Biochemist: The target is an FMN-binding domain-containing protein: MKKMLFILTFLINVLSFSALKNGIYSVEKKYDGNWSSFVKLTIKDGKIIGAQYDRRNQNGELFSMSQSSFRDVSLEISRNLVNTQNVNSVTGKDAKALSEFKELSNFLINKANNGEVGEFKM

The starting nanobody, numbered sequentially along its chain, is: DVQLVESGGGLVQPGGSLRLSCAASESISGILVMAWYRQGPGEQRELVAVITNGGKPKYADSVKGRFTISRDNAKNMVYLLMSNLRPEDTAVYYCNRLNLGPWGQGTQVTVSS

Predicted complex (target, then binder):
């Protein structure tokens, strides 16, 4: 009886303990010319379980699909975030892309802190 | 990878208080959720409290109203203020990112008369 009650209490506390709304948080910001940069974070149970950083033009075409060096950078940055769970300790080869990623991702952390799931423009 | 060092544990009487500290080797300002866990003798590690990057806390029912988690992103510190301690709070306490290893050495809290 005590062991079953203890186990049930433990499971309930784990399941009810999320501090943030699960969902996809995304933000877009004008970059240059016809391009906008965007970040998309998938948050579940207090963790970033997926991250995407890219640029798209007015036709919806992704910069990473035509620029292999940028594709490599964007994948490296996104993978590093998921592995470290720290937006501000993410590393990458492209300092400008890294700075942009951190700016957009910190914007989304603020939205997550406020429970604001959705799509945003900066 | 962030290294986390827990401190501030000790031996206290029931009803006493302790303040645990967690020092991070790197900036924690970009970590979405920080947490305190504990592991009692022969028990599984359990989540005690969490705090978001923006300072919003949540607590396990067993410690709600007695424990306070806080976070100082500028100093790379996380704290657990424990009040009105009970013998069942006896455990090794660990700080970490939510649901992510590896674990530090922890800090022992022993509540005994």
């Amino acid at each position: 009886m005590k062991k079953m009650l203890f186990i049930l209490t433990f499971l309930i506390n784990v399941l009810s303990f999320s501090a943030l709304k699960n969902g996809i948080y995304s933000v877009e910001k004008k970059y240059d010319g016809n391009w906008s940069s965007f970040v998309k974070l998938t948050i579940k149970d207090g963790k970033i379980i997926g991250a995407q950083y890219d640029r798209r033009n007015q036709n919806g075409e992704l910069f990473s699909m035509s620029q292999s060096s940028f594709r490599d950078v964007s994948l490296e940055i996104s993978r590093n975030l998921v592995n470290t769970q720290n937006v501000n300790s993410v590393t990458g080869k492209d300092a400008k892309a890294l700075s942009e990623f951190k700016e957009l991702s910190n914007f989304l952390i603020n939205k997550a802190n406020n429970g604001e799931v959705g799509e945003f423009k900066m | 990878d962030v290294q986390l060092v827990e401190s501030g544990g000790g031996l206290v009487q029931p009803g006493g208080s302790l303040r645990l500290s967690c020092a991070a080797s790197e900036s924690i300002s970009g970590i979405l959720v920080m947490a305190w866990y504990r592991q009692g003798p022969g028990e599984q590690r359990e989540l005690v409290a969490v705090i978001t990057n923006g300072g919003k806390p949540k607590y396990a029912d067993s410690v709600k109203g007695r424990f306070t988690i806080s976070r100082d992103n500028a100093k790379n510190m996380v704290y657990l203020l424990m009040s009105n301690l009970r013998p069942e709070d006896t455990a090794v306490y660990y700080c970490n990112r939510l649901n992510l290893g590896p674990w530090g050495q922890g800090t022992q809290v022993t509540v005994s008369s």

Structural biologist: All structures and outcomes here are computed predictions, unverified by measurement.

Biochemist: Could the binder mutation N99K boost affinity?

Structural biologist: No, predicted binding drops sharply. N99 in CDR3 hydrogen-bonds through its backbone to target K47, and with lysine the binder has no reliable placement. Repulsion between the two lysines may be responsible.

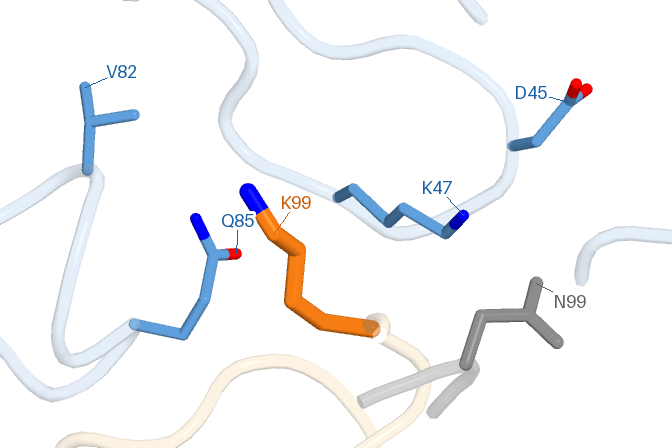
N99K near target D45, K47 and Q85, with the old side chain gray, the new one orange and target residues blue. Throughout, dashed lines are the polar contacts of just the one model drawn; some don't hold up in repeat predictions, and the text doesn't count them.

Biochemist: Predict the consequence of V33Y for target engagement.

Structural biologist: Much weaker engagement is expected. V33 in CDR1 rests against target L20 and G46. The variant finds no convincing binding mode, perhaps because the ring is too bulky there.

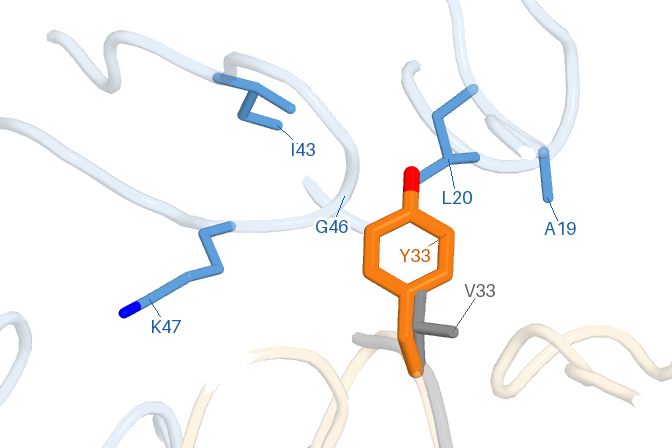
V33Y laid onto the earlier design's pose, near target L20 and G46.

Biochemist: Do T52N and L98F together bring about stronger binding than that of the running best?

Structural biologist: Yes, stronger binding is predicted, and both carry forward. In CDR2, N52 keeps threonine's contact with target L20, and also touches N113 and hydrogen-bonds to its backbone. In CDR3, F98 adds target D45 to leucine's G46 contact. Binder L32 now reaches target I48, and binder N53 gains a backbone hydrogen bond to N113. Neither mutation can be credited alone.

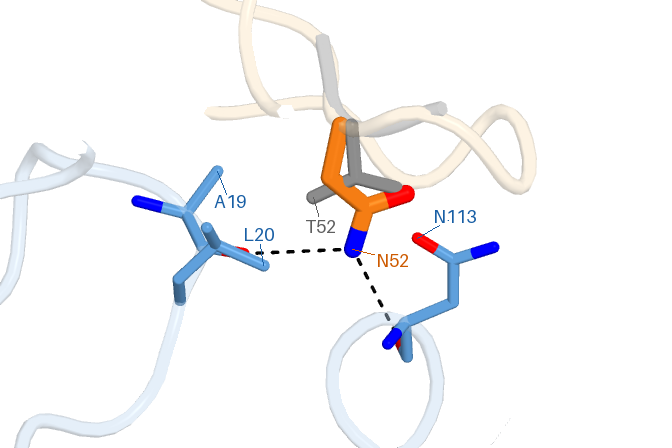
T52N near target A19, L20 and N113.

Biochemist: Does the N53T variant hold on to the target more tightly?

Structural biologist: Seemingly not; its modelled grip loosens. This CDR2 position still touches target I109, and bonds to N113 through its side chain instead of its backbone. Those contacts don't explain the decline.

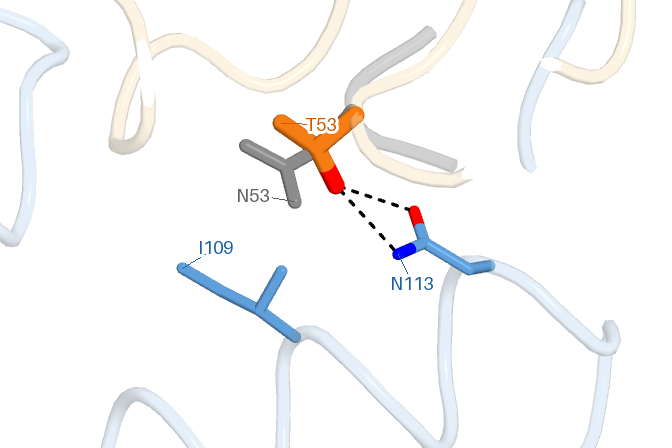
N53T near target I109 and N113.

Biochemist: Could S29Y boost affinity?

Structural biologist: No, it greatly reduces predicted binding. S29 in CDR1 hydrogen-bonds to target N88, whereas the variant cannot be placed with confidence. Tyrosine may carry its hydroxyl too far out to replace serine's.

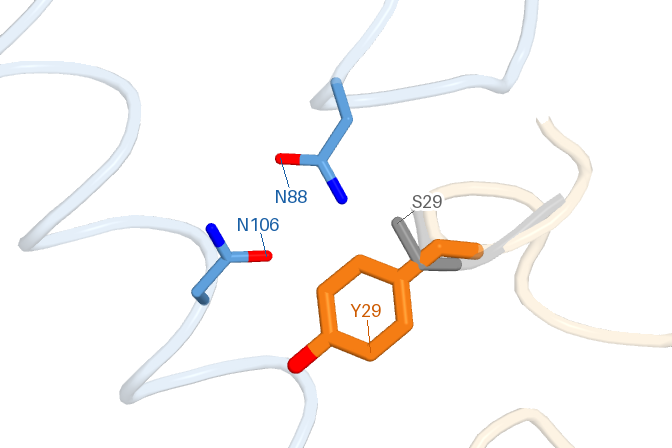
S29Y near target N88 and N106.

Biochemist: Predict the consequence of F98R for engagement.

Structural biologist: Little change is expected, so F98 stays. The ring lies against target D45 and G46, while arginine bonds to the D45 backbone and touches G46 and K47. Binder V50 loses contact with target F17, so gains and losses may cancel.

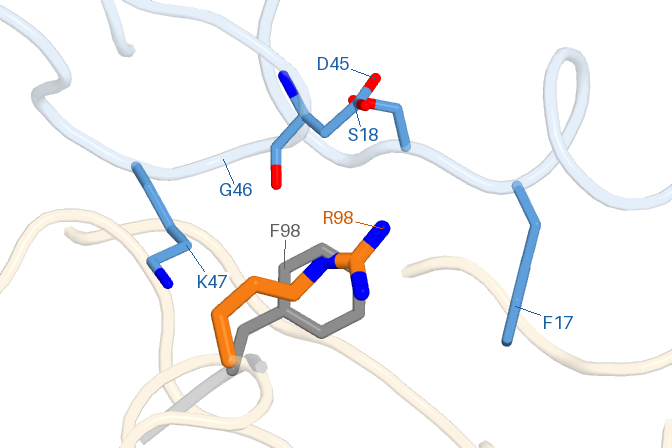
F98R near target D45, G46 and K47.

Biochemist: Does N53F bring about stronger binding than that of the running best?

Structural biologist: No, computed binding weakens greatly. N53 touches target I109 and makes a backbone hydrogen bond to N113. With phenylalanine no dependable complex emerges, which suggests crowding.

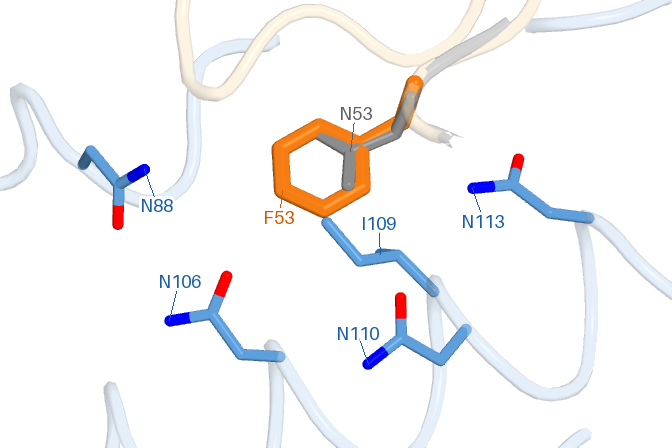
N53F near target I109, N110 and N113.

Biochemist: Does the V33Q variant hold on more tightly?

Structural biologist: Yes, according to the prediction, and it becomes the running best. Glutamine gives up valine's contact with target G46 but keeps L20, touches A19, and hydrogen-bonds to S18 and the A19 backbone. A flexible chain ending in an amide seems to reach polar partners that valine cannot use.

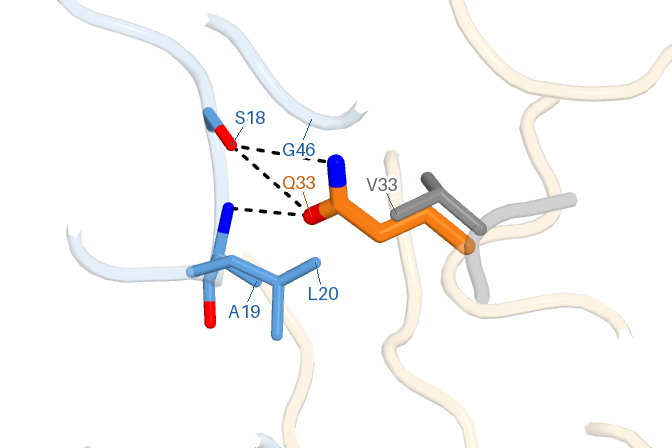
V33Q near target S18, A19, L20 and G46.

Biochemist: Could N53D with Y59F boost affinity?

Structural biologist: No, predicted binding falls steeply. Unlike asparagine, D53 only grazes target I109 and N113. Binder G54 loses its backbone bond to N113, and binder L32 its contact with target I43. Position 59 in CDR2 hardly meets target F17 with either ring. A charge beside nonpolar I109 may be costly, but the two effects aren't separated.

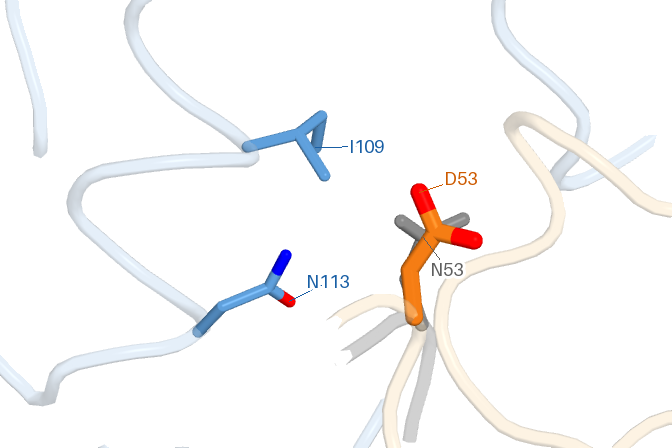
N53D near target I109 and N113.

Biochemist: Predict the consequence of G30Q with F98L.

Structural biologist: Expect far weaker engagement. G30 in CDR1 pairs backbone to backbone with target V87, and F98 at this stage touches target F17, S18 and G46. The variant has no trustworthy pose, and either mutation could be responsible.

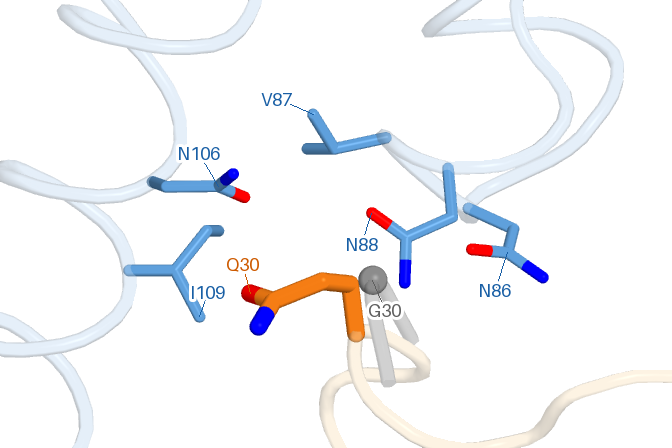
G30Q near target N86, V87 and N88.

Biochemist: Does G30M bring about stronger binding than that of the running best?

Structural biologist: No, modelled binding is far weaker. Replacing only the glycine that pairs with target V87 is enough to leave the binder's placement uncertain. The loop may need glycine's flexibility, or lack room for a long side chain.

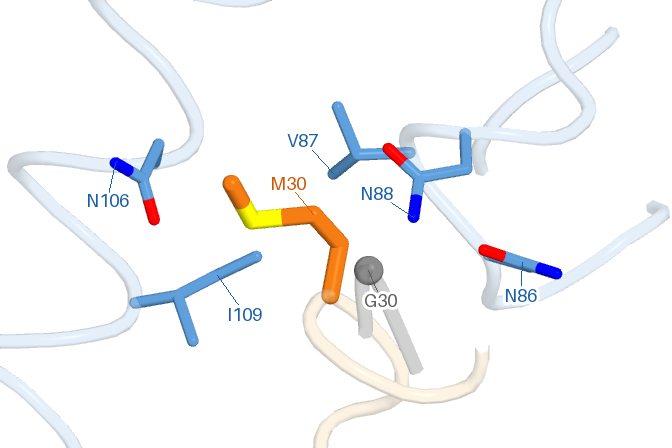
G30M near target N86, V87 and N88.

Biochemist: Does the I31F variant hold on more tightly?

Structural biologist: Seemingly yes; its predicted grip tightens, and F31 is kept. Both residues lean on target N86 from CDR1. Binder N52 gains contact with target A19, and binder K56 bonds to target N114. Meanwhile, binder S27 and N53 lose their backbone bonds to the target, and L32 loses target I43. These mixed shifts leave the cause unclear.

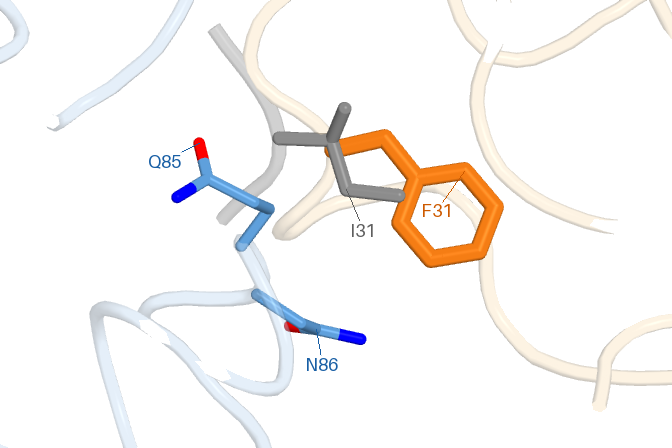
I31F near target Q85 and N86.

Biochemist: Predict the consequence of N52L for engagement.

Structural biologist: Much weaker engagement is predicted. Leucine still touches target A19, L20 and N113, but cannot make asparagine's hydrogen bonds to the A19 and N113 backbones. Binder S29 and Q33 also lose their existing bonds. New ones from binder L32, Q33 and K56 apparently don't compensate, suggesting that the amide anchors a wider polar network.

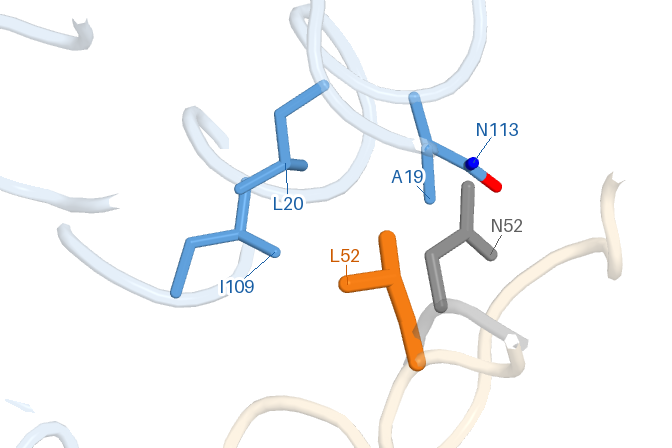
N52L near target A19, L20 and N113.

Biochemist: Does N53S bring about stronger binding than that of the running best?

Structural biologist: Yes, computed binding strengthens, and S53 carries forward. Serine trades contact with target I109 for a hydrogen bond to N113, although binder G30 loses its bond to target V87. Threonine also bonds to N113 yet fares worse in an earlier background, so serine's smaller, unbranched shape may matter.

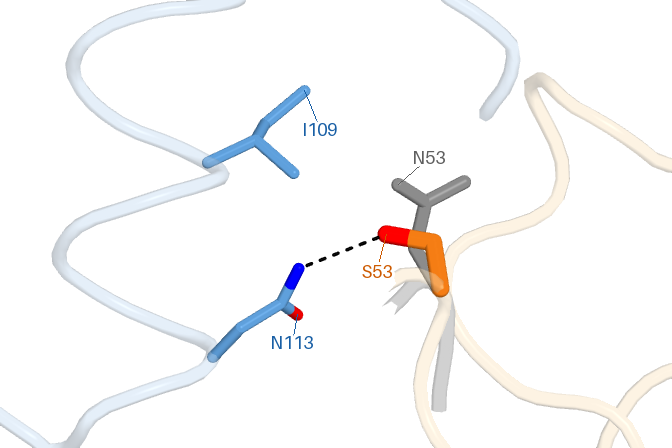
N53S near target I109 and N113.

Biochemist: Does the Q33W variant hold on more tightly?

Structural biologist: Seemingly not; its modelled grip loosens greatly. The amide that bonds to target S18 and A19 is gone, and no clear binding mode remains. As with tyrosine, a large ring probably doesn't fit.

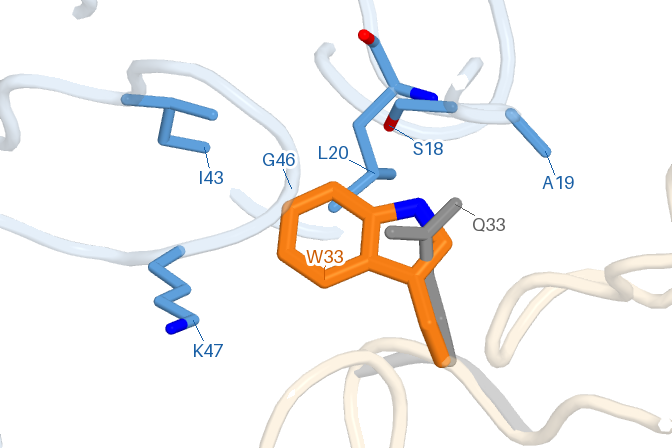
Q33W laid onto the earlier design's pose, near target S18, A19 and L20.

Biochemist: Could S53Y boost affinity?

Structural biologist: No, it is expected to reduce binding markedly. Tyrosine lies against target V87 and I109, but serine's bond to N113 disappears, as does binder N52's bond to that residue's backbone. Binder G30 and Q33 gain bonds to target V87 and G46, respectively. Still, bulk at 53 appears to cost more than it returns, as with phenylalanine.

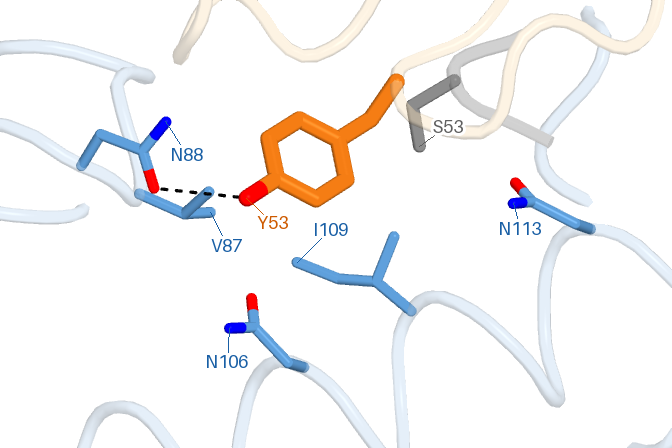
S53Y near target V87, I109 and N113.

Biochemist: Which design is best overall?

Structural biologist: The one carrying I31F, V33Q, T52N, N53S and L98F. It is predicted to bind far better than the start, with a confidently modelled interface: DVQLVESGGGLVQPGGSLRLSCAASESISGFLQMAWYRQGPGEQRELVAVINSGGKPKYADSVKGRFTISRDNAKNMVYLLMSNLRPEDTAVYYCNRFNLGPWGQGTQVTVSS

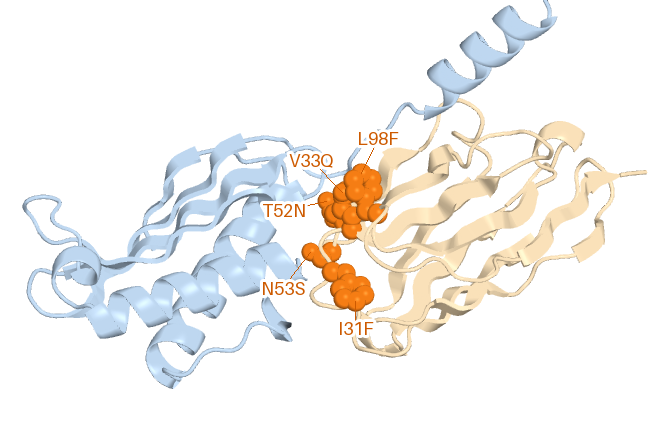
The final complex, with the target pale blue, the binder pale orange and side chains that differ from the start as orange spheres.

Biochemist: What does this target want from a binder?

Structural biologist: The predictions favor modestly sized polar side chains around a nonpolar contact. Binder L32 sits against target L20, I48 and I109. Glutamine at 33 and asparagine at 52 also touch L20, and between them hydrogen-bond to target S18 and the A19 and N113 backbones. Serines at 29 and 53 bond to target N88 and N113, respectively.

Binder L47, V50, K58 and A60 cover target F17, K56 bonds to target N114, and R97 to the backbone of target T84 and Q85, though no variant tests these positions. Phenylalanine is favored at 31 and suits 98, where arginine does about as well.

The predictions disfavor aromatic rings at 29, 33 and 53, threonine at 53, long side chains in place of G30, leucine in place of the amide at 52, and lysine at 99 beside target K47.